The target is a small DUF2188 domain-containing protein, or possibly one domain of it. The site runs from a helix through a largely hydrophobic loop into a strand, with a tryptophan and a charged loop alongside. The binder is a nanobody, numbered sequentially along its chain rather than by an antibody scheme.

Target sequence: MSIFATITDLSSGEVIERLGPFESATEGRTACAKAAGAVLMWQRAGYSWEAKEGGRVYQVPRDTVLEPEQE

Starting nanobody: QVQLQESGGGLVQAGGSLRLSCAASGTDFKIDNAGWYRQAPGKERELVAGITSLGFTFYADSVKGRFTISRDNAKNTVYLQMNSLKPEDTAVYYCAVNFEDVDYPDDLSVYWGQGTQVTVSS

Predicted complex (target, then binder):
């Protein structure tokens, strides 16, 4: 499974970086923590996990919420 | 029900040690990411130490080499070993955790402890 994390600047809303691929959301969340230099506290945001730290927003897709079909 | 119990705070002389514990009750939830934060009067809350679900640790520069965060997954508990304590370590210490639902492993929640006072006298 290929999971990509997204780092966004909080004030501008622009994507700063994408991290990945990861095999799981847990690995993605750990990589975000390493990038932030701090442990992150994650909250559910739709189909993703979201954490805010240091003026940045970190997002990781959830493992157990797969959307295999197109609309 | 998920509850956090912080313990281990108190008064200690400079150079001394304390071990803080943050224990989660309930067998249906597991601690994922965890961190210890502190707030001294008139200051902003700061991250002191953190540990990820995969065991990676982070420390504030002011505590590196003196404090050690660890976890015991069998007891659903996170620890902060504080050695070589200084008066400037005086603060209320809070644990914060992400809980993982055992039945839904990718369904995390955030919980904060009530805080425990640590006072280091000179």

All structures and effects on binding described here came from computation, with nothing measured at the bench. Each candidate carried one mutation and was compared with the template, meaning the best design up to that point.

The first candidate changed A to P at position 34 in CDR1, where the alanine only grazed the target's V39 and M41. This was predicted to be very harmful, and the nanobody could no longer be placed on the target with confidence. Proline lacks a backbone NH and restricts the chain, so it may have distorted the strand leading out of CDR1. The starting design remained the template.

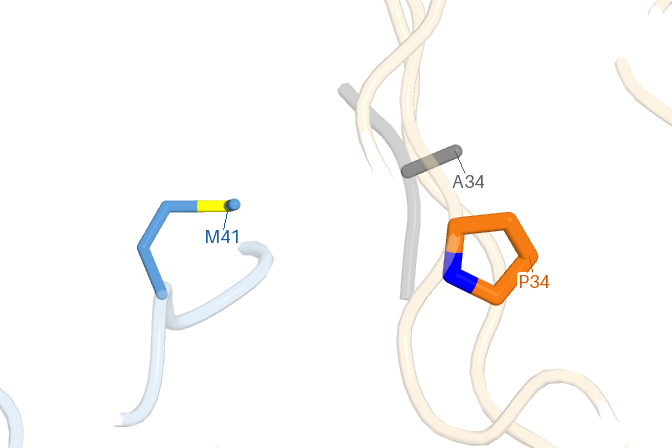
A to P at position 34 near the target's M41, with the old side chain gray, the new one orange and target residues blue, as in all the close-ups. In every panel, a dashed line is a polar contact in that particular model; the discussion ignores those that don't recur across predictions.

Next came D to L at position 106 in CDR3. The aspartate formed a salt bridge with the target's R29, lay against W49 and T64, and hydrogen bonded to W49 and the T64 backbone, though it sat near the like-charged D63. Predicted affinity decreased, and the mutation was dropped. Leucine merely brushed the target's R44, and the binder's L108 left R29. Giving up those polar interactions probably cost more than a new contact between the binder's Y37 and the target's M41 returned.

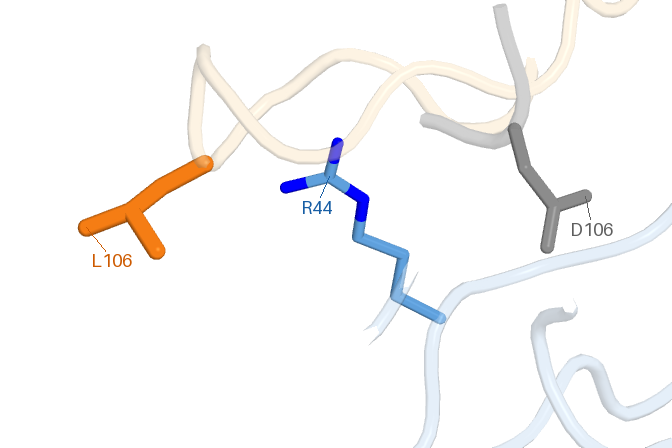
D to L at position 106 with the target's R44, the old binder overlaid on the new pose.

Another CDR3 candidate had S to T at position 109, where the serine had no lasting contact with the target. The change was predicted to be harmless but no improvement, so serine stayed. Threonine made no persistent contact either, which likely left its extra methyl group with little to affect.

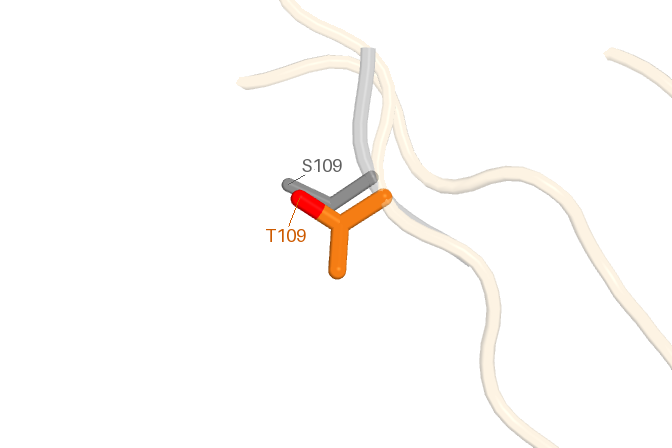
S to T at position 109, with no target residue near enough to show.

N to Q at position 98 lengthened a CDR3 side chain that rested against the target's M41 and W42 and hydrogen bonded to the W42 backbone. This candidate was predicted to bind more weakly and was set aside. Glutamine kept the hydrogen bond but lost the packing. Elsewhere, the binder's D32 gained a salt bridge with the target's R29, while its F58 left K34. The shorter asparagine seemed better sized to bond and pack at once.

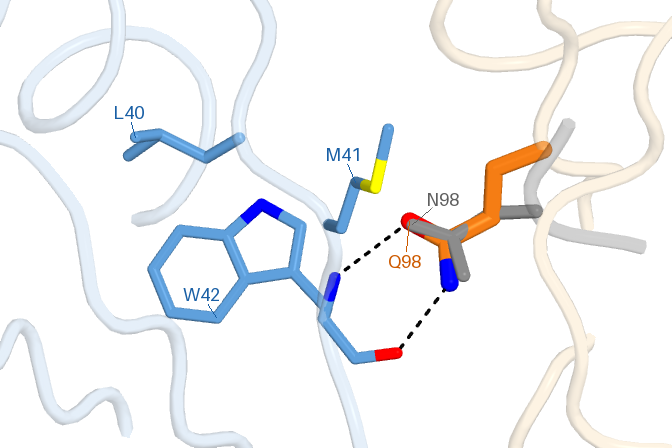
N to Q at position 98 beside the target's L40, M41 and W42.

In CDR2, G to I at position 50 put a branched side chain where glycine had only just reached the target's V39. Predicted affinity fell sharply, with no reliable bound arrangement, and glycine was retained. There may be no room for such bulk between the nanobody's sheet and the target loop.

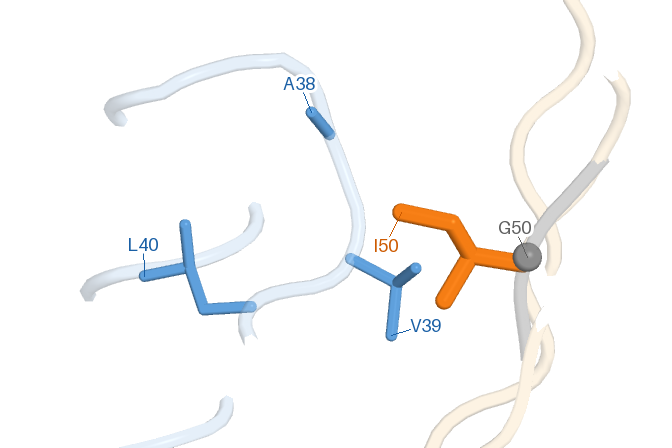
G to I at position 50, overlaid on the earlier design's pose, with the target's A38, V39 and L40.

The next mutation was N to D at position 33 in CDR1. The asparagine leaned on the target's V39 and hydrogen bonded to the L40 backbone. The candidate was predicted to bind more tightly and became the template. Aspartate itself made only light contact with the target's R29 and the V39 to W42 stretch, but the binder's D32 now formed a salt bridge with R29, and its T52 hydrogen bonded to the target's T30. Extra negative charge near the arginine, together with a small shift against the helix, could explain the gain.

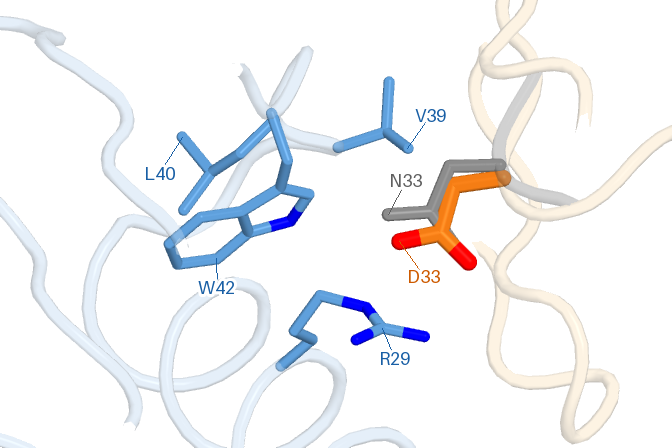
N to D at position 33 with the target's R29, V39, L40 and W42.

F to N at position 58 replaced a CDR2 ring that spread across the target's A33, K34, G37, A38 and V39. This was predicted to be helpful, and it was carried forward alongside D33. Asparagine kept contact with A38 and added a hydrogen bond to the V39 backbone. The binder's D32 bonded to the target's T26, D33 paired with R29 and Y37 met M41, although the binder's L47 left A38. Loops often expose backbone polar groups, and satisfying one here may have been worth more than broad aromatic coverage.

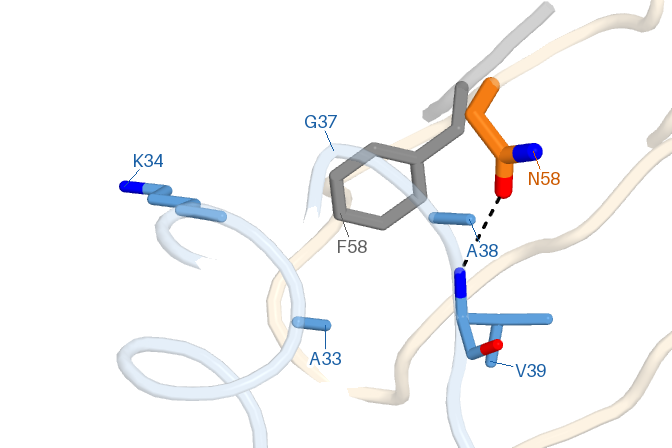
F to N at position 58 with the target's A33, K34, G37, A38 and V39.

On this template came D to G at position 106. By now the aspartate's modelled contact was just a hydrogen bond from its own backbone to the target's R44. Predicted affinity hardly moved, and the template stood. Glycine skimmed the target's W49. The three contacts just gained by the binder's D32, D33 and Y37 disappeared, while its L47, N58 and L108 picked up packing. The carboxylate apparently mattered less in this pose than when leucine was tried, though the different templates prevent a direct comparison.

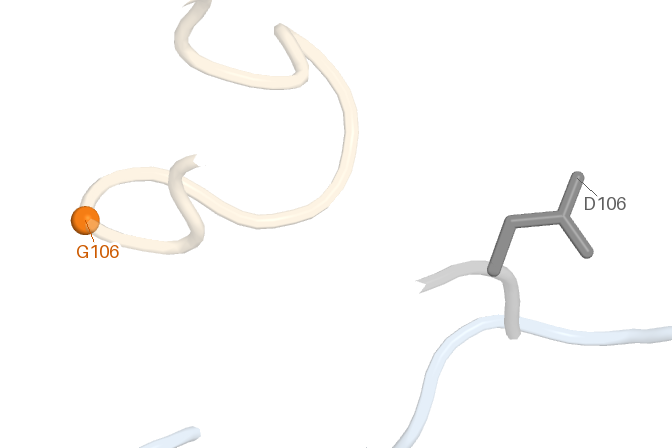
D to G at position 106, the old binder overlaid on the new pose, with no target residue close enough to draw.

D to E at position 103 extended a CDR3 residue that lay at the fringe of the target's R62 and T64. The swap was predicted to be neutral and was not kept. Glutamate hydrogen bonded to R62 through its own backbone, so the longer side chain seemed to add little.

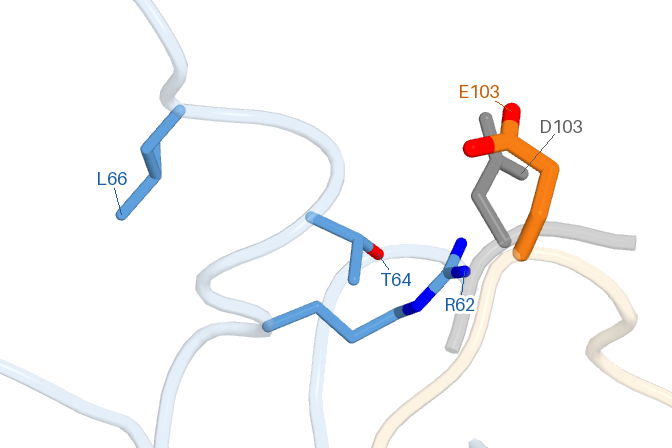
D to E at position 103 near the target's R62, T64 and L66.

G to D at position 50 revisited the glycine that faintly contacted the target's V39. The candidate was predicted to bind far more weakly, had no trustworthy docked structure and was discarded. With a hydrophobic and a charged replacement faring alike, lack of space was the simplest inference, although a backbone requirement for glycine would also fit.

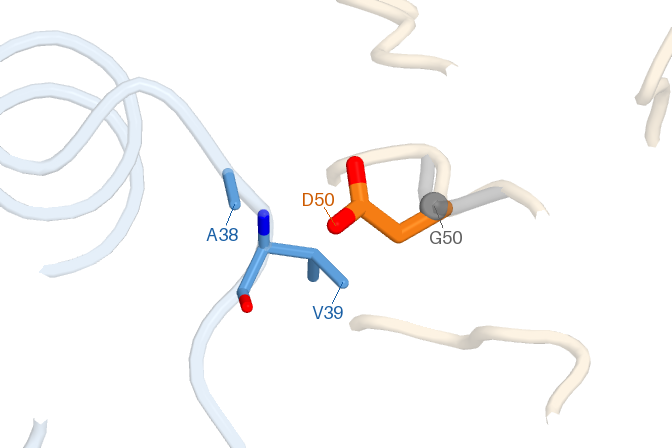
G to D at position 50, overlaid on the earlier design's pose, with the target's A38 and V39.

S to A at position 53 removed a CDR2 hydroxyl from a residue in glancing contact with the target's T26. Predicted affinity was essentially unchanged, and serine remained. Alanine touched T26 just as lightly, suggesting that the hydroxyl contributed little.

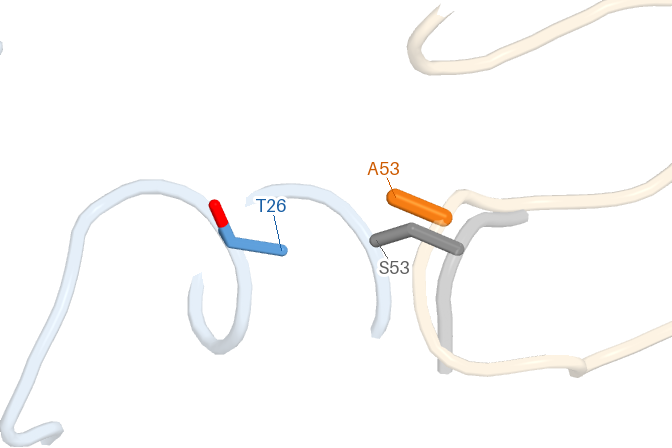
S to A at position 53 beside the target's T26.

F to Q at position 56 exchanged the remaining CDR2 phenylalanine, which covered the target's A33, K34, G37 and A38, for an amide. A large decrease in predicted affinity followed, so the ring stayed. Glutamine held on to K34 alone. Other contacts shifted too, with the binder's A96 leaving the target's M41 and its D106 gaining a salt bridge to R62. The target's alanines and glycine offer a shallow, nonpolar surface that probably suits a flat ring, and unlike N58, this amide found no backbone hydrogen bond in compensation.

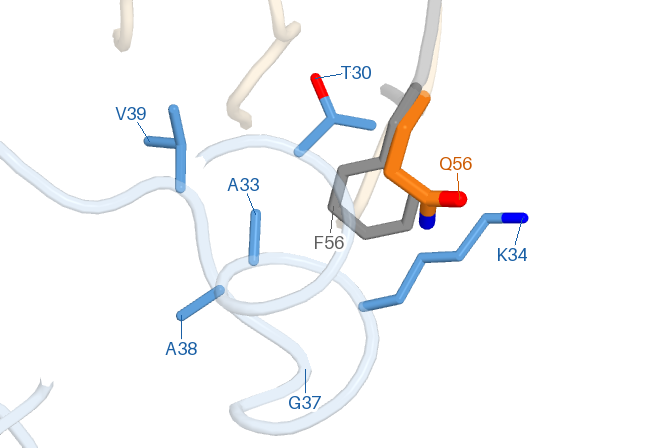
F to Q at position 56 with the target's T30, A33, K34, G37, A38 and V39.

V to L at position 110 enlarged a CDR3 side chain that sat against the target's M41. Predicted affinity increased, and this candidate took over as the template. Leucine reached both M41 and Q43. The binder's D101 gained a salt bridge with the target's R44, V102 a backbone hydrogen bond to T64, and S109 a hydrogen bond to the W42 backbone. Meanwhile D101 lost its packing against R62, and the D32 to T26 and D33 to R29 links were lost. The longer side chain may have seated CDR3 better along the target strand.

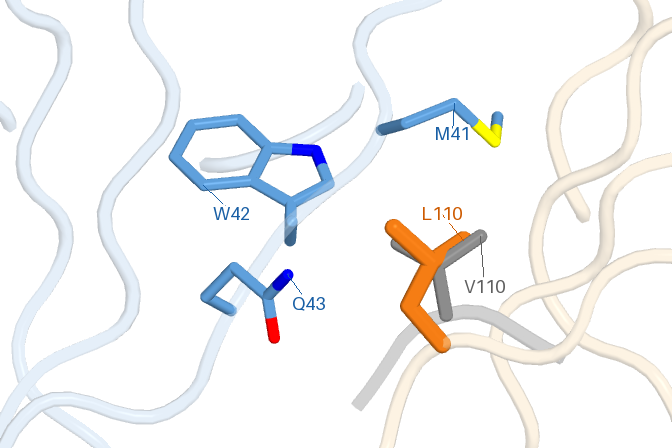
V to L at position 110 with the target's M41, W42 and Q43.

Back in CDR1, F to S at position 29 altered a residue with no consistent target contact. The mutation was predicted to be harmful and was left out. Serine did not engage the target either, yet the binder's V102 lost its backbone hydrogen bonds to the target's R62 and T64. Phenylalanine here often anchors CDR1 to the nanobody core, so the effect may have been indirect.

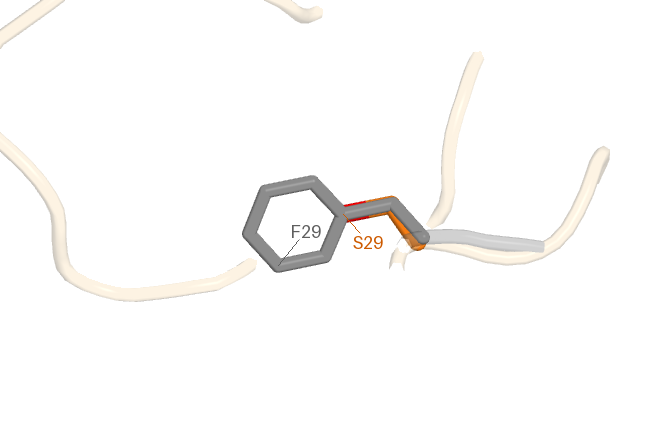
F to S at position 29, with no target residue within drawing range.

K to R at position 30 kept the charge on another CDR1 residue that stayed clear of the target. This candidate was predicted to bind more weakly, and lysine was retained. Arginine also stayed clear. The binder's N58 and L108 gained packing, but its Y37, F56 and D101 lost their links to the target's M41, A38 and R44, respectively. The contacts did not explain how so mild a change caused this.

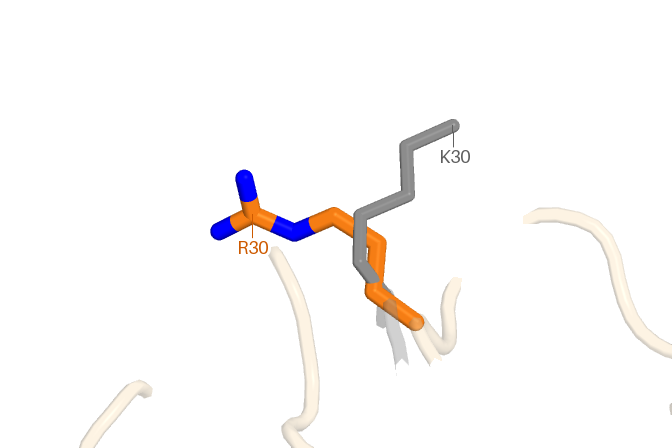
K to R at position 30, with no target residue nearby to show.

L to I at position 108 moved the branch point of a CDR3 side chain in slight contact with the target's R44. Predicted affinity went down, leaving the template as it was. Isoleucine had no stable contact, and the bonds that the binder's D101, V102 and S109 had gained with L110 all disappeared. Branching next to the backbone may have disfavored that loop shape.

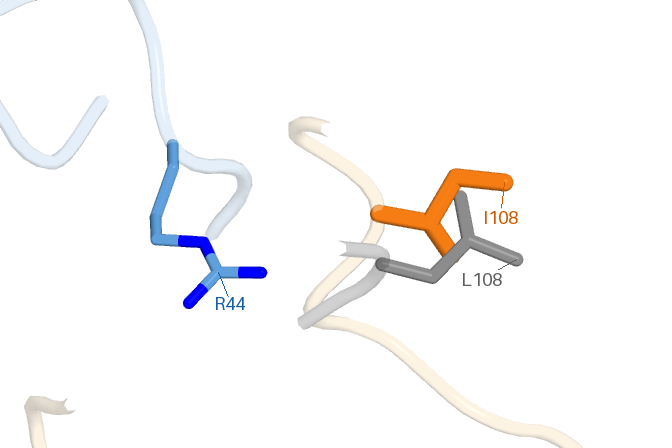
L to I at position 108 near the target's R44.

The best design overall combined N to D at position 33, F to N at position 58 and V to L at position 110. It was predicted to bind much more tightly than the starting nanobody, with moderate confidence in the modelled interface.

Final sequence: QVQLQESGGGLVQAGGSLRLSCAASGTDFKIDDAGWYRQAPGKERELVAGITSLGFTNYADSVKGRFTISRDNAKNTVYLQMNSLKPEDTAVYYCAVNFEDVDYPDDLSLYWGQGTQVTVSS

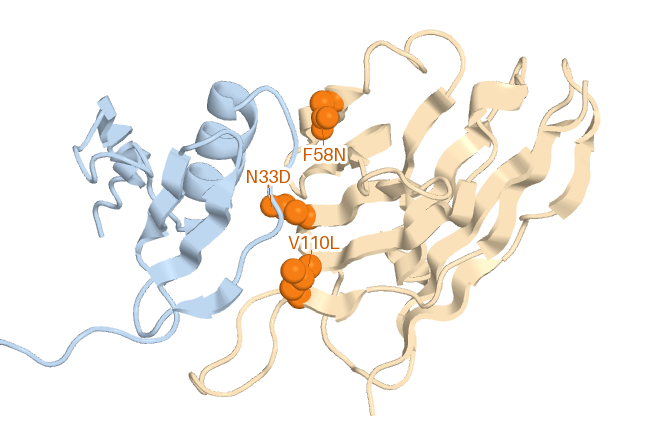
The final complex, with the target pale blue, the binder pale orange and the side chains that differ from the start as orange spheres.

Against the target's helix and the loop after it, the predictions favored an aromatic ring at binder position 56 over A33, K34 and A38, and a short amide at 58 bonding to the V39 backbone. They also favored acidic CDR1 residues near the target's R29, with aspartate at 33 and the final salt bridge coming from D32. The binder's T52 and L54 added helix contacts but were never varied.

Along the target's M41 to R44 stretch, the preferred binder residues were asparagine at 98, which both bonded to and rested on W42, and leucine at 110, which spanned M41 and Q43. The binder's D101, also untested, paired with the target's R44 and R62, while nearby CDR3 residues bonded to W42, R44 and T64.

The predictions argued most strongly against proline at binder position 34, replacing the glycine at 50 and trading the ring at 56 for glutamine. They also favored keeping the binder's F29, K30 and L108 despite little or no direct contact, and disfavored glutamine at 98 and leucine at 106. Conservative changes at 53, 103 and 109 were tolerated on the templates tested but brought no predicted gain.